# A nanobody against a Methylosinus plasmid stabilization protein

Target, plasmid stabilization protein from Methylosinus: MARLVVTKLAEADLAGILAGVASEAGVGTAEKYCARFESFFDRLSVYPESYPTRPSLGSHIRVGVVFPYLVIYRHDAAEDMIGVLRILHGRRDITRDLLRA

Starting nanobody, numbered sequentially along the chain: QVQLVESGGGPVEAGGSLRLSCAASGRISSTSAMAWFRQAPGKEREFLSVLSWGSGKTSIADSVKGRFTMSRDPAKITVYLQMNGLKPEDTAVYYCAASKYDFAGSLDSPSGSYDWGQGTQVTVSS

The predicted pose of the binder on its target:
């Protein structure tokens, strides 16, 4: 099971998403999304390479999905570590500049 | 929120060893992390080690690598800091912390801070 680390940017992304969902659709819906992300992270820790690489975003960058959100991460196989870099809405243009932290 | 109680601090002679304990009450999930920090008088809190709860994997700060190790007892929801080869500069209040995610020892988080224990004093005499 890989170590999963969350960057400051990814944590801010997730907090903003959950706050926005709570405001627009209520706390219960935000809790459902929170549970979805936790389940996704648990599965990702067991299967770090379950999503394909996206070379246009950078070496070793992979993109997972918690619909409608994309989870941008990397897997360091040597350290058995996952770094969650960003969590963004799927309608956003995703560029390498968005991954700079 | 998670309540944390540190124990095991006290006076120790240089070259000695101590084992700190931190018991958590409340829910610790697989994404959670528990960490050790210390704060010497007049200094900022310093990251020492972090344990990722789901994986059980640890990372140790370079400043104490080789002397300090972190471990856990999952049945007691408790983490430990084994401190060997203690030096007078290790004198500090040692804090246990818990967070919803592993931030690799960063104190800064947009969603807030760690849950902190009250700390346990370690005093290393020469």
């Amino acid at each position: 099971m890989a170590r999963l680390v969350v960057t400051k940017l990814a944590e801010a992304d997730l907090a903003g998403i959950l706050a926005g969902v709570a405001s627009e659709a209520g706390v219960g819906t935000a809790e459902k999304y929170c549970a979805r992300f936790e389940s996704f992270f648990d599965r990702l820790s067991v299967y770090p390479e379950s999503y394909p690489t996206r070379p246009s975003l950078g070496s070793h960058i992979r993109v997972g999905v918690v619909f409608p959100y994309l989870v941008i991460y990397r897997h360091d196989a040597a350290e058995d570590m996952i770094g969650v870099l960003r969590i963004l809405h799927g309608r956003r243009d995703i560029t390498r500049d968005l991954l700079r932290a | 929120q998670v309540q944390l109680v540190e124990s095991g601090g006290g006076p120790v002679e240089a070259g000695g060893s101590l084992r700190l304990s931190c018991a958590a009450s409340g829910r610790i999930s697989s994404t959670s992390a528990m960490a050790w920090f210390r704060q010497a008088p007049g200094k900022e809190r310093e990251f020492l080690s972090v344990l990722s709860w789901g994986s059980g994997k640890t990372s140790i700060a370079d400043s104490v690598k080789g002397r300090f190790t972190m471990s856990r007892d999952p049945a007691k929801i408790t983490v430990y800091l084994q401190m060997n080869g203690l030096k007078p500069e290790d004198t500090a209040v040692y804090y246990c912390a818990a967070s919803k995610y592993d931030f690799a020892g960063s104190l800064d988080s947009p969603s807030g801070s760690y849950d902190w224990g009250q700390g346990t004093q370690v005093t290393v005499s020469s």

Every structure and binding outcome described here is a computational prediction, not a measurement.

## CDR3 and CDR1 against the target's strand and helices

Round 1 tries D102Y in the binder's CDR3. D102 forms a salt bridge with target R3, rests against V5 and shares a backbone hydrogen bond with V6. Our model suggests that the change hinders recognition of the target, and it is dropped. The variant cannot be placed reliably, perhaps because tyrosine has no negative charge to offer R3.

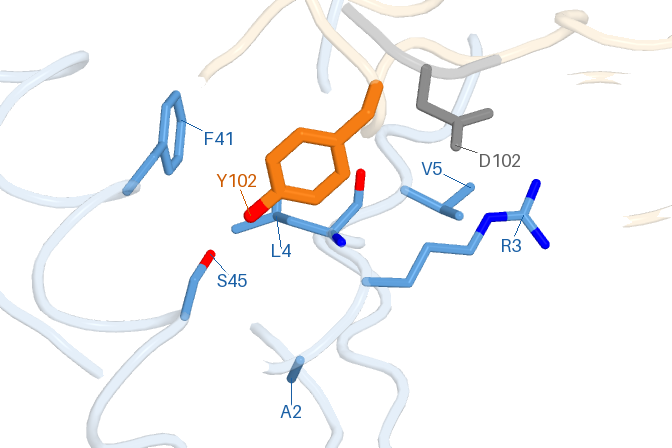
D102Y overlaid on the earlier pose near target R3, L4 and V5, with the old side chain gray, the new one orange and target residues blue. Only one of the repeated predictions is pictured each time, with dashes for its possible hydrogen bonds; the text follows the consensus of the predictions, so the two can differ.

Round 2 combines S30N and Y101F. Binder S30, in CDR1, hydrogen-bonds to target D42, while Y101 lies against V6, L14 and F41. The pair seems to diminish predicted affinity sharply and is discarded. No dependable binding mode emerges, and the longer side chain at 30 cannot be separated from the missing hydroxyl at 101.

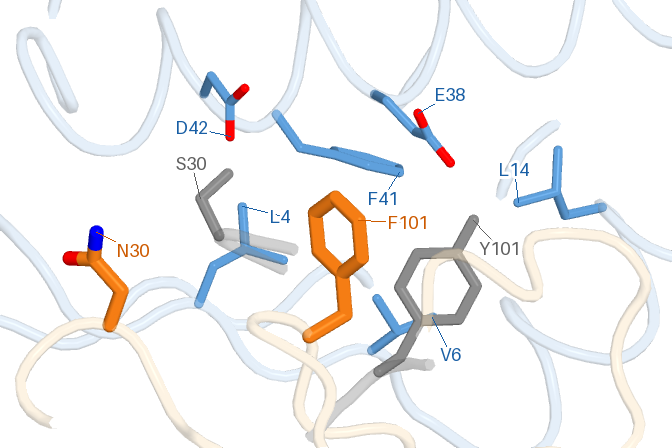
S30N and Y101F with target V6, L14, F41 and D42.

Round 3 makes F103Y, where the binder's CDR3 phenylalanine leans on target E11. The model returns improved binding, and this becomes the best design so far. Y103 touches both V6 and E11 and hydrogen-bonds to E11, while binder S55 gains contact with target M1. Tyrosine probably suits this spot because it keeps the ring and adds a polar group beside an acid.

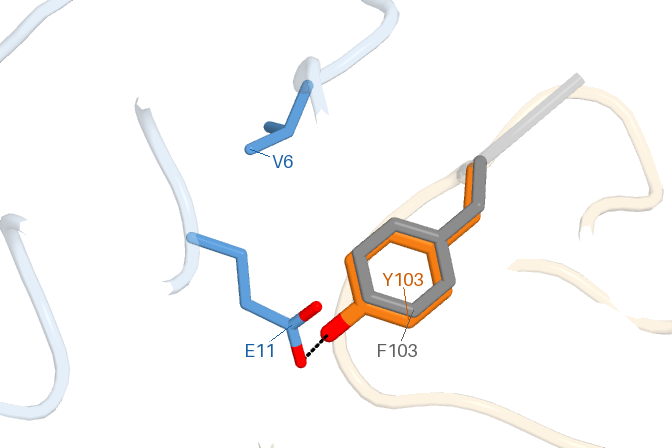
F103Y with target V6 and E11.

Round 4 tests S30A alone, removing the binder hydroxyl that bonds to target D42. The change greatly weakens predicted binding, so serine stays. A30 only grazes D42. Since the two side chains are close in size, the lost hydrogen bond is the likely cause.

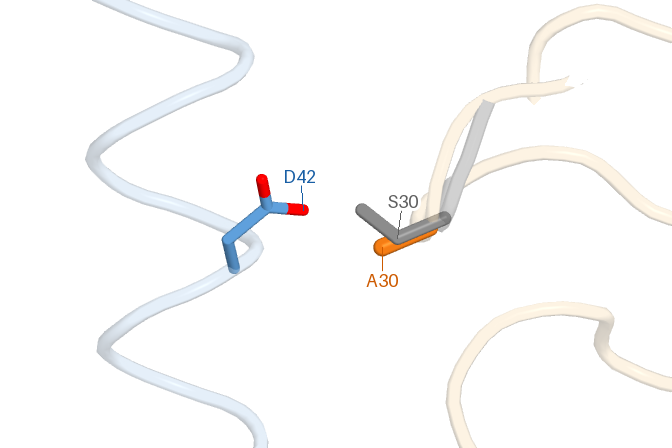
S30A with target D42.

Round 5 pairs S30Y with T31V, altering the CDR1 residues that bond to target D42 and contact F41, respectively. Our model suggests that together they severely hinder recognition, and neither is kept. The complex is too uncertain to read. Tyrosine may hold its hydroxyl too far out to stand in for serine, but valine could also contribute.

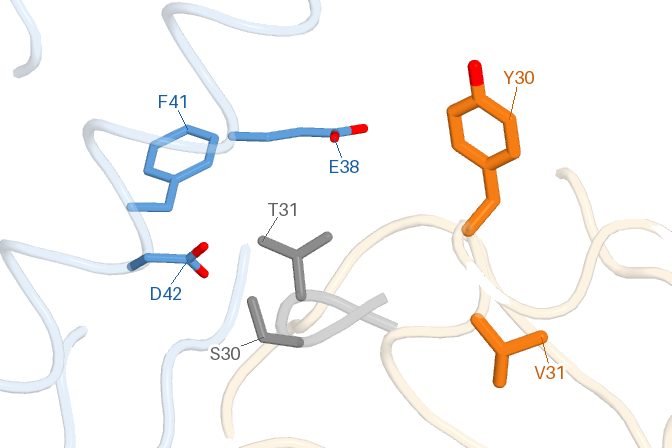
S30Y and T31V overlaid on the earlier pose near target E38, F41 and D42.

## Polar contacts of CDR2 and CDR3

Round 6 introduces S59K and K100M. Binder S59, in CDR2, brushes target R3, and K100, in CDR3, forms a salt bridge with E38. Computed affinity seems to fall steeply, and both are set aside. The model finds no convincing placement. Either change could be responsible, since one puts a positive charge near an arginine and the other removes the partner of a glutamate.

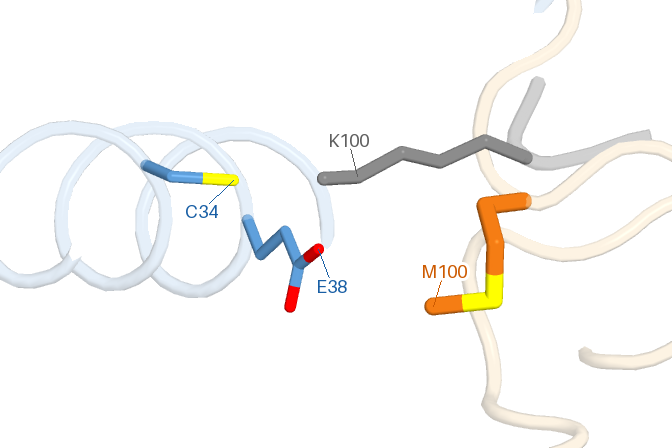
K100M overlaid on the earlier pose near target C34 and E38.

Round 7 combines K57I and S109T. Binder K57, in CDR2, bonds to the backbone of target M1, touches R3 and forms a salt bridge with D80. S109, in CDR3, hydrogen-bonds to E11. The model's output is improved binding, and both changes enter the best design so far. I57 retains only the R3 contact, T109 has no stable partner, and binder S111 loses its hold on E11. These contacts do not explain the gain.

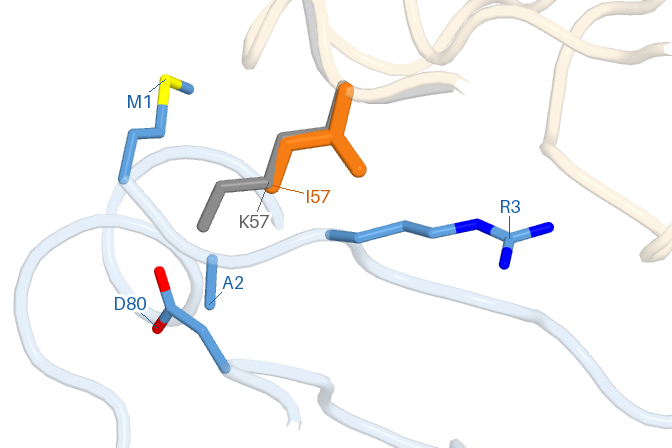
K57I with target M1, A2, R3 and D80.

Round 8 makes I57K and S59D, at two binder positions whose only contact is target R3, faintly so for S59. The pair strengthens predicted binding and is carried forward alongside Y103 and T109. K57 recovers its bonds to M1 and D80 while still touching R3, and D59 adds a salt bridge with R3. Better charge matching is a plausible reason, though neither change is tested alone.

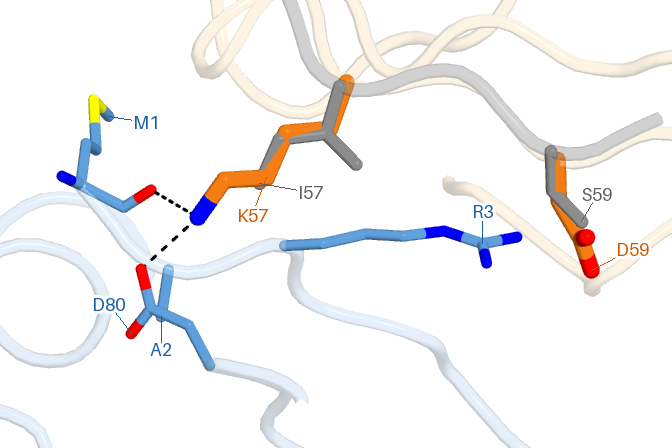
I57K and S59D with target M1, R3 and D80.

Round 9 tries Y103R, replacing the binder ring that sits against target V6 and E11. Our model suggests that this strongly hinders recognition, so tyrosine remains. R103 forms a salt bridge with E11 but gives up V6. Binder Y101 also gains contact with E11, and P110 loses it. The ring's fit appears to be worth more here than an added charge pair.

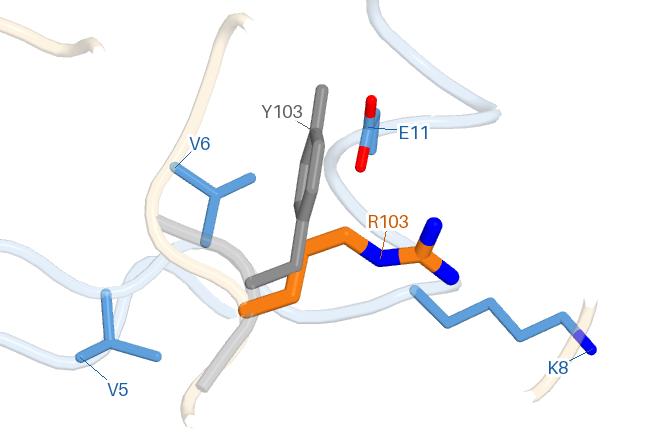
Y103R with target V5, V6, K8 and E11.

## CDR2 at the target's N-terminus

Round 10 makes G54D, at a binder glycine that just reaches target M1. The change seems to cut modelled affinity heavily and is rejected. No trustworthy complex results. The loop may need glycine's flexibility, or an acid may sit poorly this near target D42.

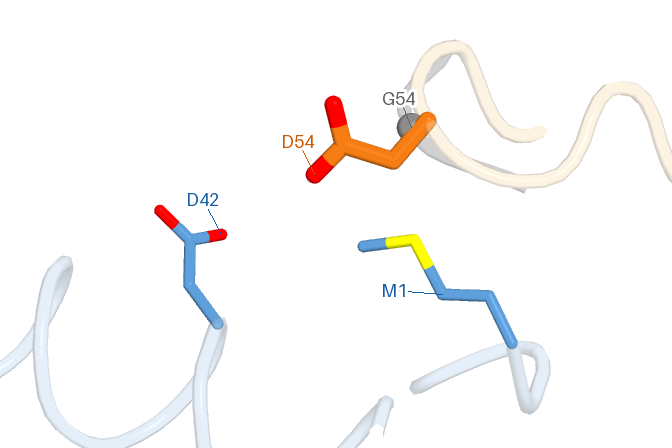
G54D overlaid on the earlier pose near target M1 and D42.

Round 11 tests S55R, where the binder's serine lightly contacts target M1, A2 and R3. The model reports much poorer binding, and serine stays. Yet R55 touches M1 and S45, hydrogen-bonds to S45 and the F41 backbone, and forms a salt bridge with D42. The new contacts do not account for the loss, although fitting in a long side chain may carry a cost.

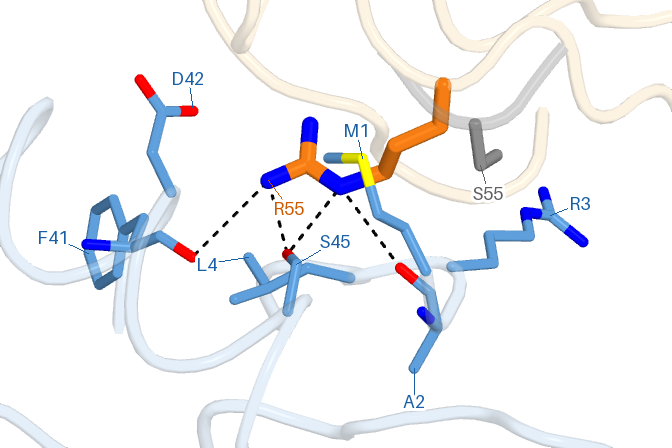
S55R with target M1, F41, D42 and S45.

Round 12 combines S30H and K57W. Binder S30 bonds to target D42, and K57 engages M1, R3 and D80. The pair markedly weakens predicted binding and is not adopted. The binder's position becomes uncertain. Both changes put rings in place of polar contacts, but this is the only test of either ring, so the blame cannot be divided.

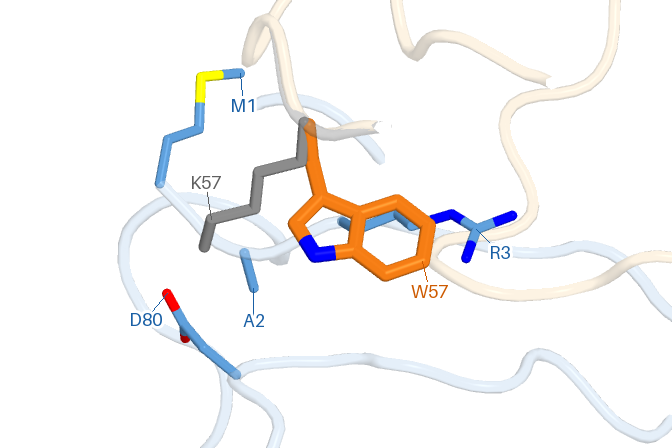
K57W overlaid on the earlier pose near target M1, R3 and D80.

Round 13 tries S55M, again replacing the binder serine that skims target M1, A2 and R3. Our model suggests that recognition suffers badly, and the change is dropped. There is no reliable arrangement to inspect. Methionine is uncharged and arginine positive, so size looks like the shared problem.

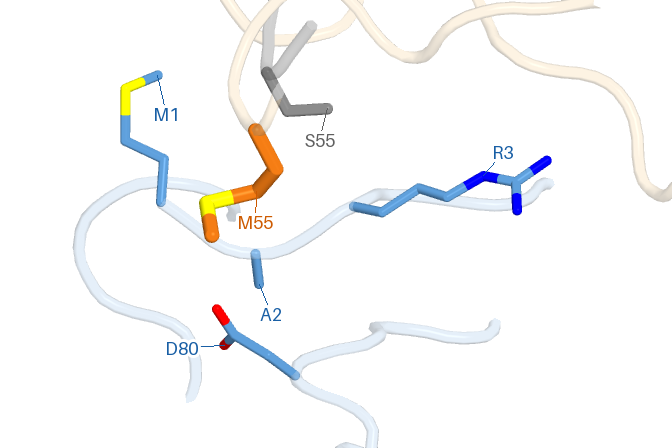
S55M with target M1, A2, R3 and D80.

## Around target R3 and E11

Round 14 makes D102S, at the binder aspartate that pairs with target R3, touches V5 and bonds to the V6 backbone. Predicted affinity seems to drop sharply, so D102 is retained. The model cannot settle on a complex. Small serine, like bulky tyrosine, does not substitute, which points to the missing carboxylate.

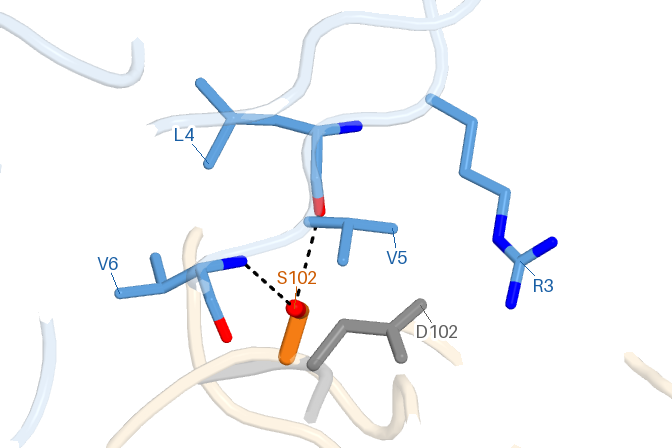
D102S with target R3, L4, V5 and V6.

Round 15 tests S52I, at a CDR2 serine in slight contact with target R3 and L4. The model's output is severely impaired binding, and the change is discarded. No credible placement is found. A larger, branched side chain may crowd the target's strand.

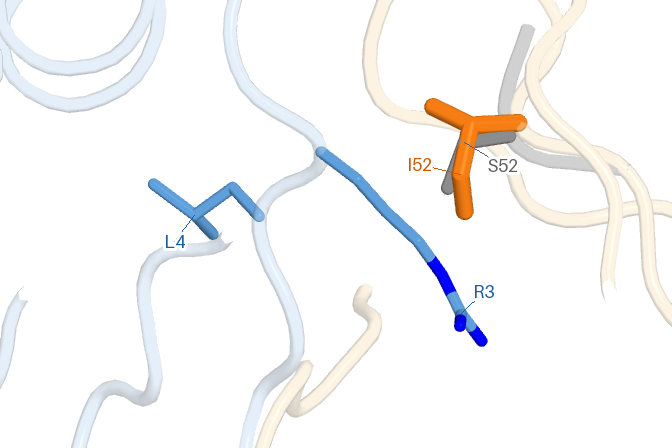
S52I overlaid on the earlier pose near target R3 and L4.

Round 16 tries S55E, at the binder serine that brushes target M1, A2 and R3. It greatly weakens computed binding and is left out. The binding mode is again unresolved. Positive, neutral and negative replacements all lose here, and all are longer than serine, which suggests that the position needs to stay small.

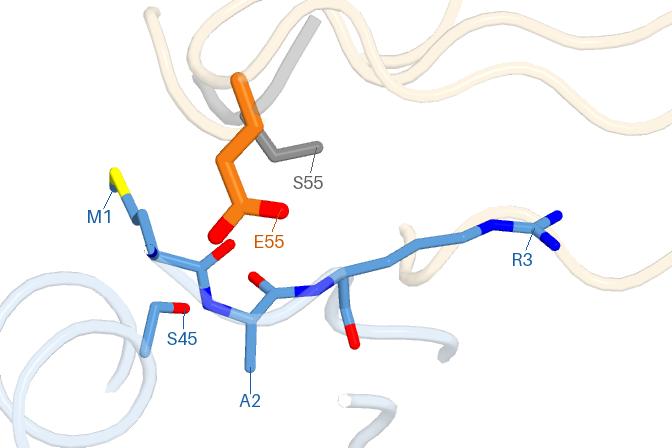
S55E overlaid on the earlier pose near target M1, A2, R3 and S45.

Round 17 makes D102P, at the binder residue that holds target R3, V5 and V6. Our model suggests a large loss of recognition, so aspartate stays. The variant has no dependable position on the target. Like the other replacements, proline lacks the charge for R3, and its constrained backbone, with no amide hydrogen, may also disturb the pairing with V6.

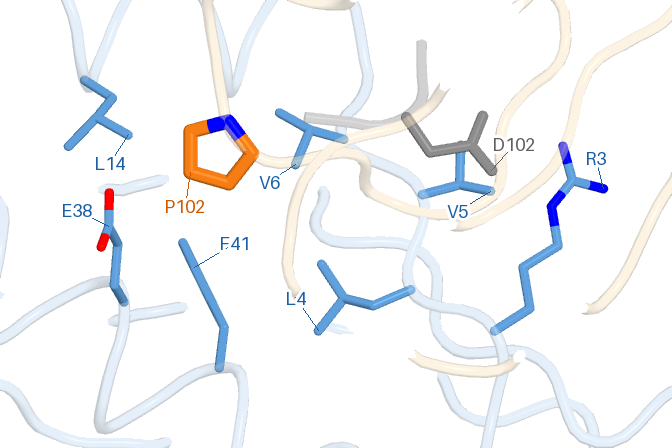
D102P overlaid on the earlier pose near target R3, L4, V5 and V6.

Round 18 pairs V50Y with T109H. Binder V50, in CDR2, grazes target R3, and T109 has no lasting contact. Together they seem to lower predicted affinity substantially, and neither is kept. Y50 lies against R3 and hydrogen-bonds to it, H109 touches K8 and E11 and bonds to E11, and binder S52 and S55 close in on R3. However, D59 loses its salt bridge with R3, and K57 loses its contacts with M1 and R3. The new contacts may displace more valuable ones, though neither change is isolated.

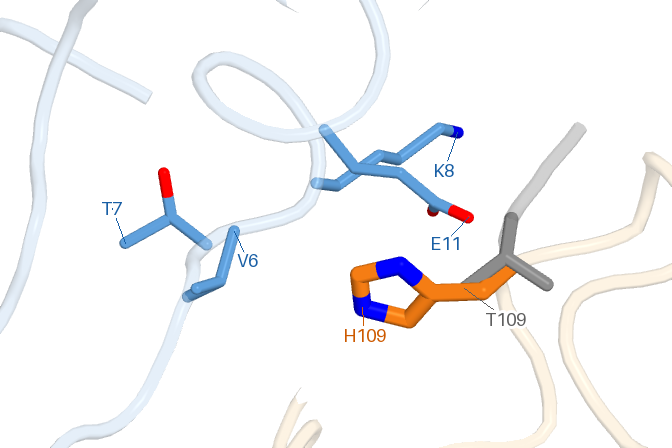
T109H with target V6, T7, K8 and E11.

## What this target wants from a binder

The best design overall comes from round 8 and differs from the start by S59D, F103Y and S109T. It is predicted to bind far better than the starting nanobody, with a confidently modelled interface.

Final sequence: QVQLVESGGGPVEAGGSLRLSCAASGRISSTSAMAWFRQAPGKEREFLSVLSWGSGKTDIADSVKGRFTMSRDPAKITVYLQMNGLKPEDTAVYYCAASKYDYAGSLDTPSGSYDWGQGTQVTVSS

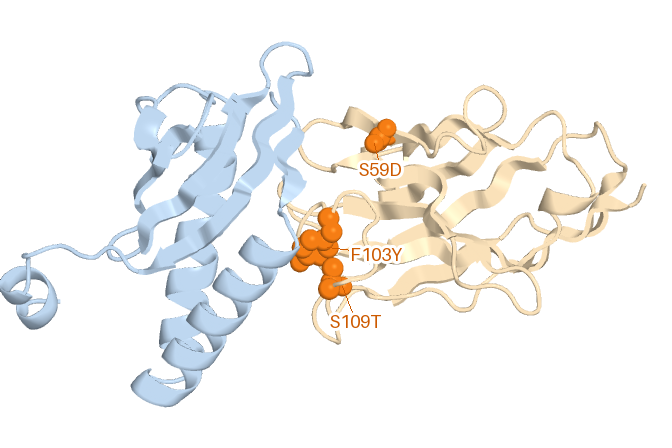
The whole final complex, with the target pale blue, the binder pale orange and the side chains that differ from the start as orange spheres.

The predictions favor a binder that holds the target's N-terminal strand with aspartate at 102, pairing with R3 through its side chain and V6 through its backbone. They favor a small hydrogen-bonding serine at binder position 30 for target D42, and an aromatic ring at 103, preferably tyrosine, against V6 and E11.

The best model also uses binder Y101 against target V6, L14 and F41, and has matching charges around it: binder D59 with R3, K57 with D80, K100 with E38 and D108 with K8. These are less firmly established, since none is changed alone, and a design with isoleucine at 57 also fares well. T109 is carried along without a demonstrated benefit of its own.

The predictions disfavor replacing binder S30 or D102, putting arginine at 103, and enlarging the small CDR2 residues at 52, 54 and 55. Extra contacts are not enough in themselves, as several variants gain hydrogen bonds or salt bridges and are still predicted to bind much less well.